Scientist: The target is a bacterial high-potential iron-sulfur protein: MKTASSSKRTLLKTLLLMLPAALFGQRLSAQERLSEEDQMAKILLYVHDAKEVDISNSAASRYQSSQDCSNCLLFQNSGDEEWAPCSIFQNKLVNKNGWCSAWVLKS

The binder starts as this nanobody: EVQLVESGGGLVRAGGSLRLSCAASLRDPDIDIDVFGWFRQDPGKEREFVAAILVIGGITSYPDSVKGRFTISKDNARNAVYLQMNNLKPEDTAVYYCAVLLISQRRRSVYMYWGQGTQVTVSS

Where does it sit?

Colleague: Numbering each chain sequentially, with no antibody scheme, it covers a helical patch of the target, including Gln39, Met40, Lys42, Ile43 and Leu44, and loops bearing Ala59, Arg62, Leu74, Ile88 and Ala102. The structures and the effect of every mutation are computed predictions, not measurements.

Scientist: Quick check on Ser61Arg in the binder's CDR2: gain, loss, or wash?

Colleague: A large predicted loss. The serine hydrogen-bonds to target Gln39 and rests against Ile43. With arginine, the nanobody cannot be placed reliably, so the cause is uncertain.

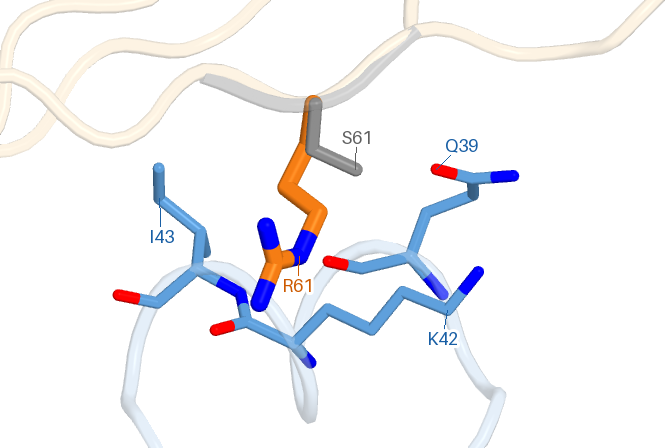
Ser61Arg overlaid on the earlier pose, with the old side chain gray, the new one orange, and target Gln39, Lys42 and Ile43 blue. Here and below, any dashes link polar atoms that lie close in one sampled model; the description keeps to bonds found in a majority of the models.

Scientist: Should Arg108Leu in CDR3 be adopted or avoided?

Colleague: Avoided, as predicted binding falls far below the start's. The arginine lies against target Leu105 and Ser107, and the mutant has no dependable pose. Leucine may lack the necessary reach or polarity.

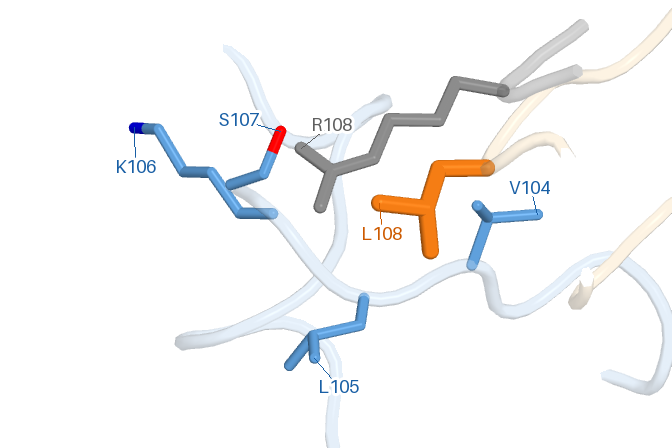
Arg108Leu beside target Leu105 and Ser107.

Scientist: Your verdict on Leu54Asn in CDR2: tighter, looser, or the same?

Colleague: Tighter in the prediction, making this the best design so far. Leucine touches target Ile43 and Leu45, whereas asparagine hydrogen-bonds to the Ile43 backbone. That bond may outweigh what is lost elsewhere: binder Ile59's contact with target Ala59, and binder Ser61's hydrogen bond to target Gln39.

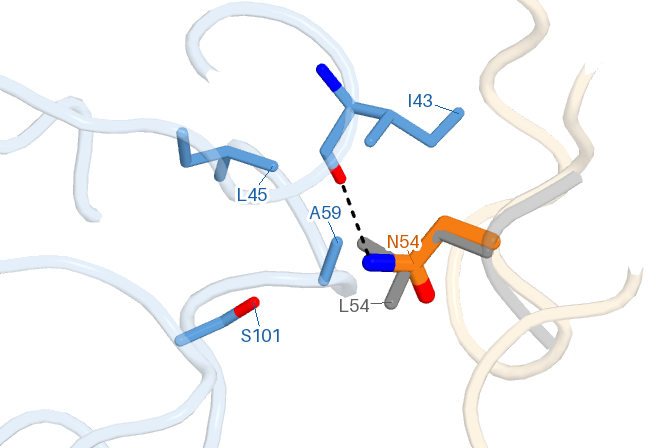
Leu54Asn among target Ile43, Leu45, Ala59 and Ser101.

Scientist: Would Ile103Val in CDR3 tighten or loosen the grip?

Colleague: Neither, by prediction. Both side chains meet target Ala102, so isoleucine's extra carbon seems dispensable. The best design so far is unchanged.

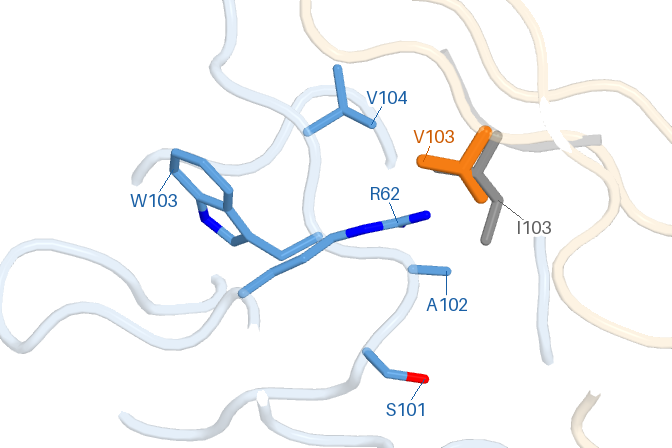
Ile103Val near target Ala102.

Scientist: What about Ile56Leu in CDR2 with Ser61Arg and Ile103Val: gain, loss, or wash?

Colleague: A predicted gain, and all three join the best design so far. Binder residue 56 trades target Ala59 for Arg62, and its backbone hydrogen-bonds to target Ser58. The new arginine lies along target Gln39, Lys42 and Ile43, despite the lysine's like charge. The valine keeps target Ala102, and binder Asp34 gains a hydrogen bond to target Ser101. No single mutation can take the credit, but Ser61Arg's effect evidently depends on its surroundings.

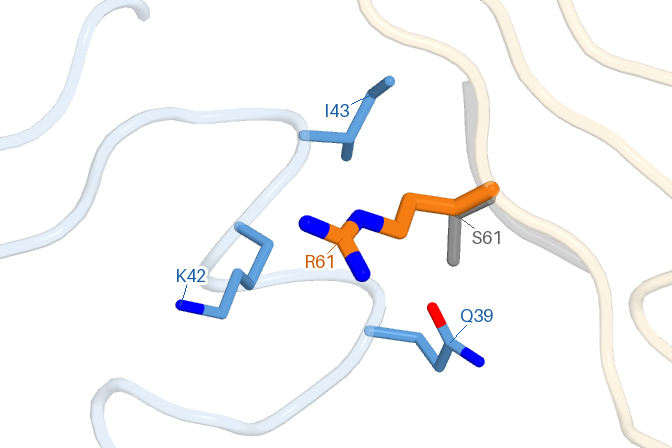
Ser61Arg near target Gln39, Lys42 and Ile43, with the old binder overlaid on the new pose.

Scientist: Should Asn54Gln and Ile59Glu in CDR2, plus Arg108Asn, be adopted or avoided?

Colleague: Avoided; predicted binding drops sharply, with no reliable pose. Beforehand, binder Asn54 and Arg108 hydrogen-bond to the target backbone at Ile43 and Leu105, respectively, and binder Ile59 covers target Ile43 and Leu45. A charge against those nonpolar residues could be costly, but the three effects cannot be separated.

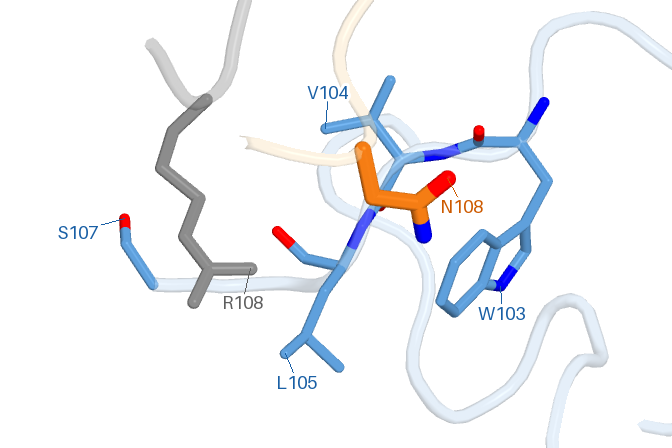
Arg108Asn overlaid on the earlier pose, near target Leu105 and Ser107.

Scientist: And the verdict on Arg108Val alone?

Colleague: Much looser, as modelled, and the mutant's placement is uncertain. Valine's side chain cannot reproduce arginine's hydrogen bond to the target's Leu105 backbone. As with leucine, a shorter nonpolar residue seems a poor substitute.

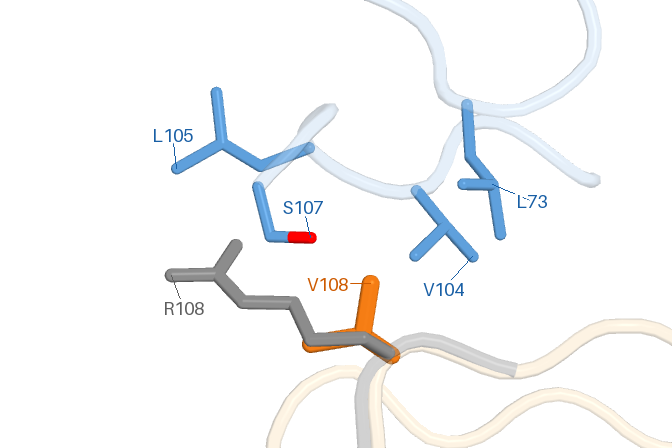
Arg108Val beside target Leu73, Leu105 and Ser107.

Scientist: Would Ile53Val in CDR2 tighten or loosen things?

Colleague: Neither is expected, and it is not carried forward. Either residue only grazes target Ile43, which may be why. Binder Val103 loses contact with target Ala102 at no apparent cost.

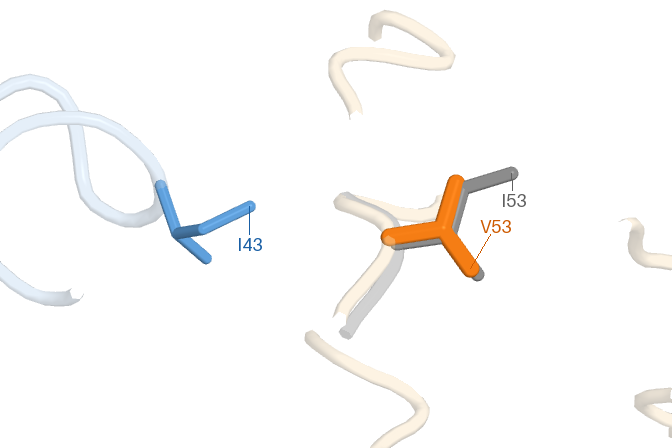
Ile53Val near target Ile43.

Scientist: Gly57Glu in CDR2, with Ser104Asn and Val110Tyr in CDR3: gain, loss, or wash?

Colleague: A heavy predicted loss, with no trustworthy pose. The glycine just brushes target Ser58 and Ala59, the serine brushes target Val104, and the valine sits against target Leu74 and Val104. All three replacements are larger, so crowding is plausible, though none can be singled out.

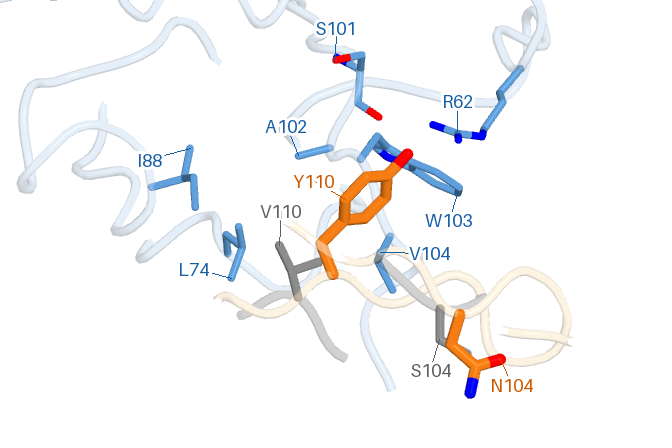
Val110Tyr and Ser104Asn overlaid on the earlier pose, near target Leu74, Ile88 and Val104.

Scientist: Should the CDR2 combination Ala52Trp, Leu56Val and Arg61Leu be adopted or avoided?

Colleague: Avoided, since computed binding is far weaker. Tryptophan adds target Met40 to alanine's contact with Ile43. However, residue 56 loses target Arg62 and its hydrogen bond to Ser58, and residue 61 loses target Lys42. In CDR3, Leu101 leaves target Leu44, and Gln105 leaves target Val104 and Leu105, suggesting that the disturbance spreads.

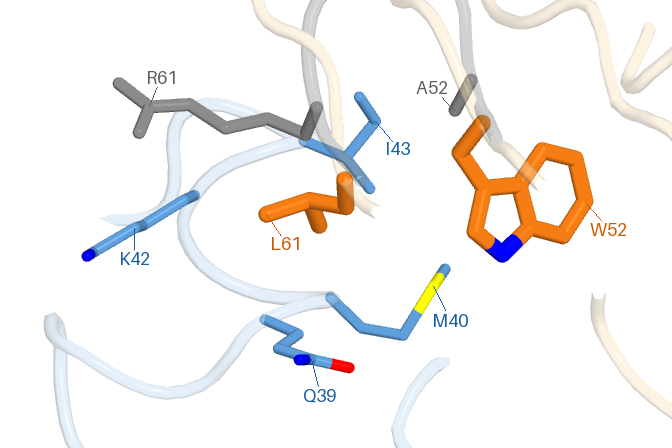
Arg61Leu and Ala52Trp beside target Gln39, Met40, Lys42 and Ile43.

Scientist: Leu101Met in CDR3: tighter, looser, or the same?

Colleague: Far looser in the prediction. Methionine keeps leucine's contacts with target Leu44 and Ile88 and adds Ala102, so the contacts do not explain the drop.

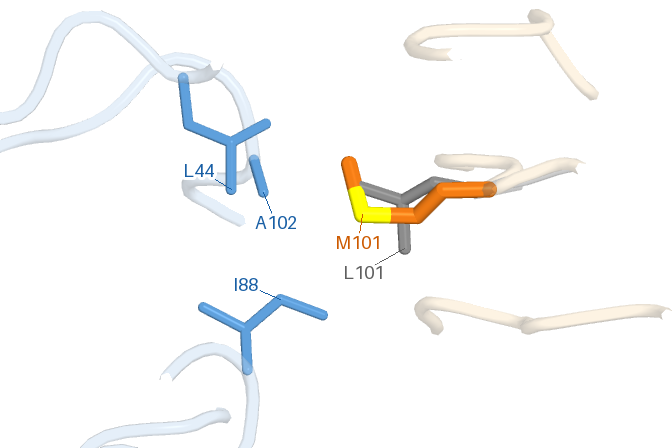
Leu101Met among target Leu44, Ile88 and Ala102.

Scientist: Would Asp34Met in CDR1 tighten or loosen the grip?

Colleague: It is predicted to tighten it, and this mutant becomes the best design so far. Aspartate's salt bridge to target Arg62 and hydrogen bond to Ser101 give way to nonpolar contact with target Ile88 and Ala102. Binder Asn54 now hydrogen-bonds to target Ser101 and touches Ala59. Binder Val35 replaces Leu101 against target Leu44, while binder Tyr62 loses its backbone bond to target Gln39. Burying methionine may pay better than stripping water from a charged pair.

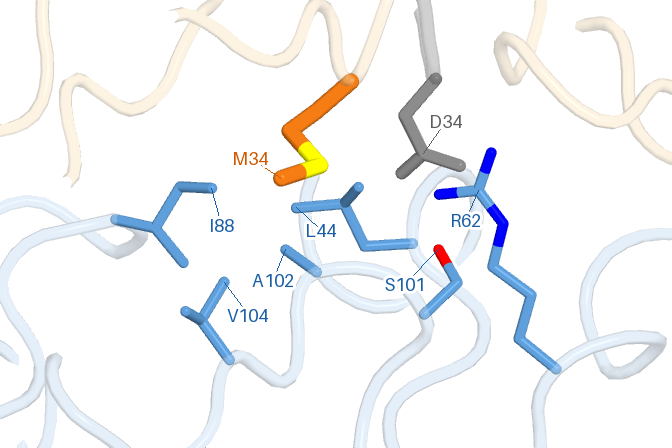
Asp34Met among target Arg62, Ile88, Ser101 and Ala102.

Scientist: Quick check on Gly58His in CDR2: gain, loss, or wash?

Colleague: A large computed loss. The glycine backbone hydrogen-bonds to target Asn57 and Ser58, whereas histidine finds no stable contact. The pose shifts, and binder Met34 leaves target Ile88. The loop probably needs glycine's small size or flexibility.

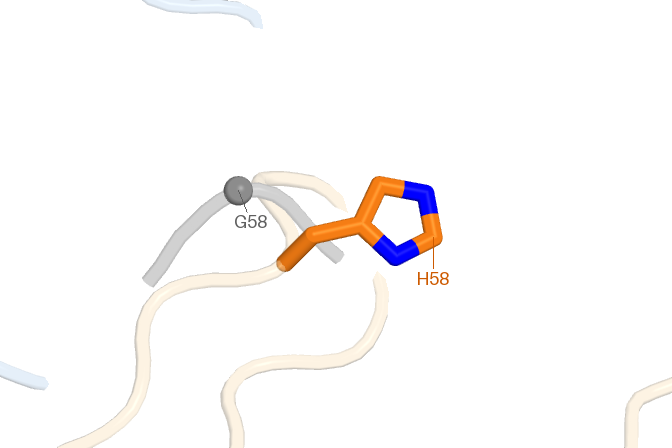
Gly58His with the old binder overlaid on the new pose and no target residue close enough to draw.

Scientist: Should Leu56Gln, Ile59Ser and Val103Glu together be adopted or avoided?

Colleague: Avoided; expected binding falls steeply, and no clear pose emerges. The leucine meets target Ala59 and Arg62, the isoleucine spans target Lys42, Ile43, Leu45 and Ala59, and the valine touches target Leu74. Making all three polar presumably sacrifices hydrophobic contact, though their individual shares are unknown.

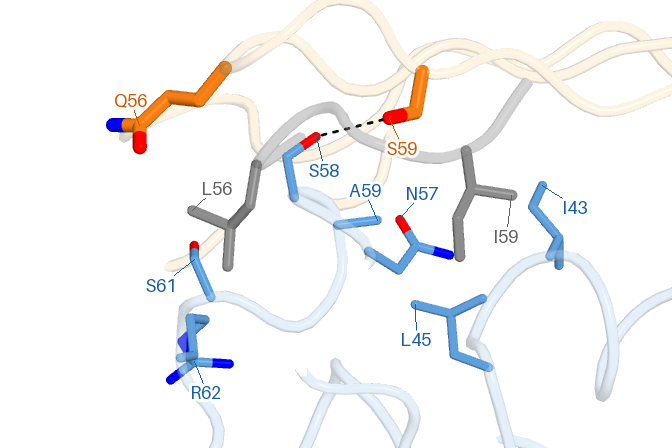
Ile59Ser and Leu56Gln near target Ile43, Leu45, Ala59 and Arg62.

Scientist: What is the verdict on the reversal, Arg61Ser?

Colleague: Looser, by prediction. Arginine here hydrogen-bonds to target Gln39 and lies against Lys42 and Ile43, while serine reaches only Ile43. Binder Met34 also leaves target Ile88 and Ala102, and a new salt bridge from binder Asp32 to target Arg62 does not make up the difference. In this background, arginine itself appears to help.

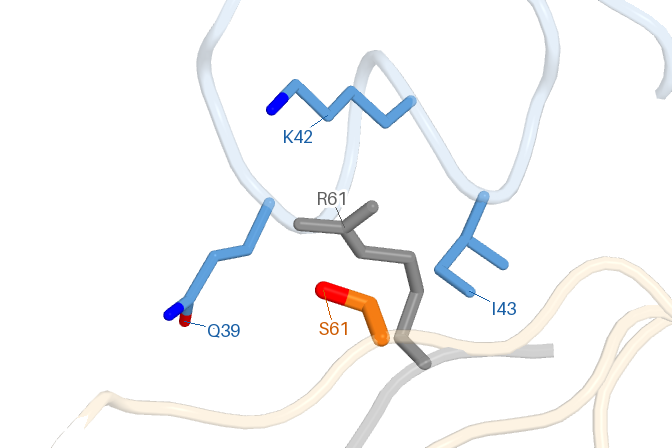
Arg61Ser beside target Gln39, Lys42 and Ile43.

Scientist: Would Leu101Phe tighten or loosen the hold?

Colleague: Loosen it greatly, as modelled. Both residues touch target Met40 and Ile88, but binder Met34 loses that isoleucine, and binder Leu56 loses its bond to target Ser58. Taken with the methionine mutant, this suggests leucine's particular shape matters.

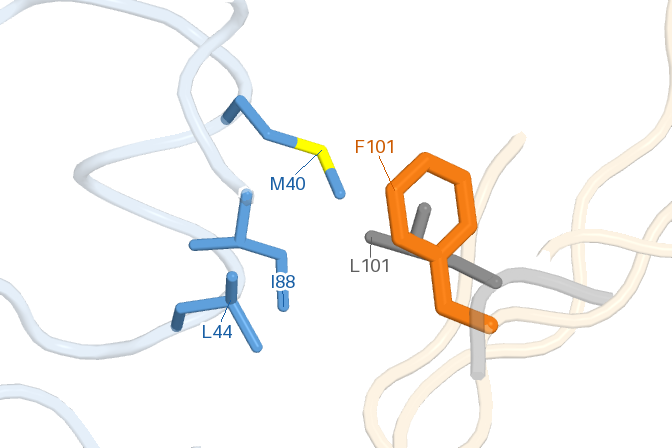
Leu101Phe among target Met40, Leu44 and Ile88.

Scientist: Is Leu56Glu a gain, a loss, or a wash?

Colleague: A large predicted loss. Glutamate keeps target Ala59 and hydrogen-bonds to the target's Ser61, but gives up target Arg62 and the backbone bond to Ser58. Despite the opposite charges, no salt bridge forms with that arginine.

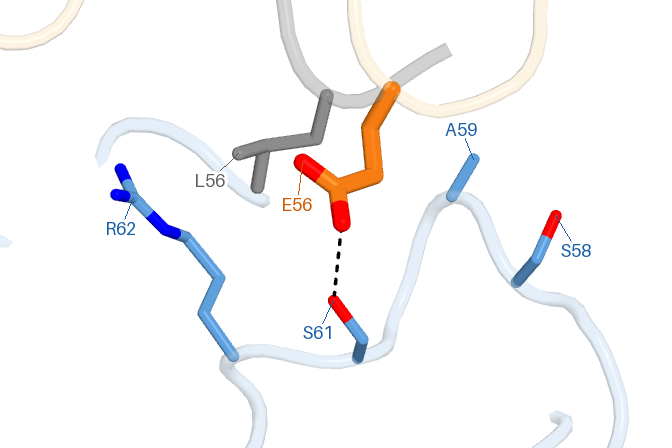
Leu56Glu near target Ser58, Ala59, Ser61 and Arg62.

Scientist: Should Leu56Lys be adopted or avoided?

Colleague: Avoided, with modelled binding far weaker. The backbone bond to target Ser58 survives, but contact with target Ala59 and Arg62 goes. With either charge here, binder Met34 slips off target Ile88 and Ala102, so the position seems to prefer a nonpolar side chain.

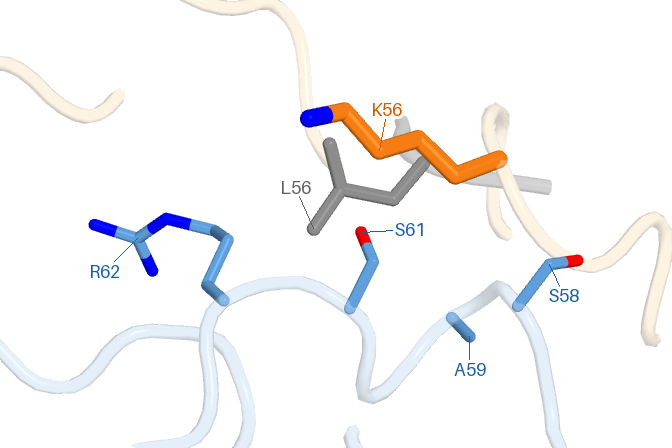
Leu56Lys near target Ser58, Ala59 and Arg62.

Scientist: Ala52Trp alone: tighter, looser, or the same?

Colleague: Much looser in the prediction. Tryptophan again reaches target Met40 as well as Ile43, but binder Met34 loses target Ile88 and Ala102, and binder Val35 loses target Leu44. The bulky ring may push its neighbours out of place.

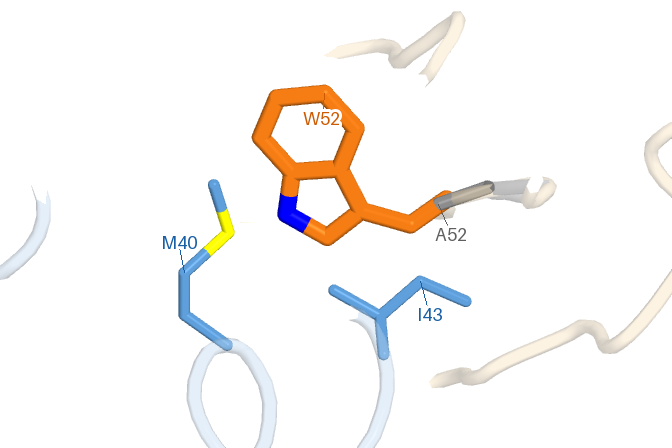
Ala52Trp beside target Met40 and Ile43.

Scientist: Which design is best overall?

Colleague: The one carrying Asp34Met, Leu54Asn, Ile56Leu, Ser61Arg and Ile103Val. It is predicted to bind far better than the start, with a confidently modelled interface.

Its sequence is: EVQLVESGGGLVRAGGSLRLSCAASLRDPDIDIMVFGWFRQDPGKEREFVAAINVLGGITRYPDSVKGRFTISKDNARNAVYLQMNNLKPEDTAVYYCAVLLVSQRRRSVYMYWGQGTQVTVSS

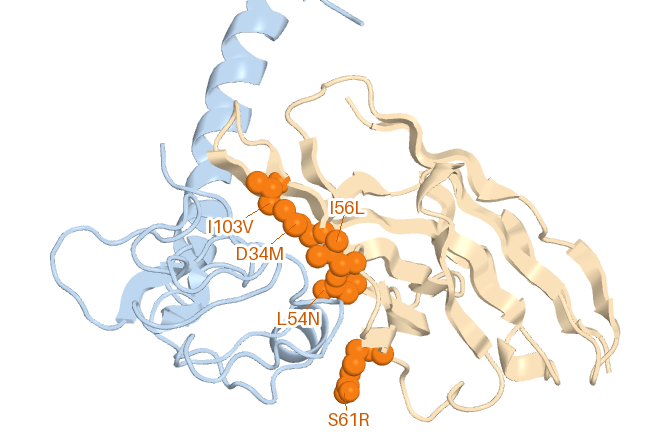
The whole final complex, with the target pale blue, the binder pale orange, and side chains that differ from the start as orange spheres.

Scientist: So what does this target want from a binder?

Colleague: The predictions favor closely fitted nonpolar side chains, supported by hydrogen bonds. At the target helix, that means a small Ala52, Asn54 bonding to the target backbone, and probably a hydrophobic Ile59, though that residue changes only in combinations. Binder Arg61 helps in the final background but hurts in the starting one.

Along the target's 57 to 62 loop, they favor a nonpolar Leu56 in the binder, with Gly57 and Gly58 supplying backbone hydrogen bonds. Around target Ile88, they favor binder Met34 and Leu101, with Val110 alongside. Binder position 108 is best left as a long, polar arginine.

They argue against tryptophan at binder position 52, either charge at 56, histidine at 58, methionine or phenylalanine at 101, and shorter nonpolar residues at 108. An added contact is no guarantee of better predicted binding, especially when it displaces others.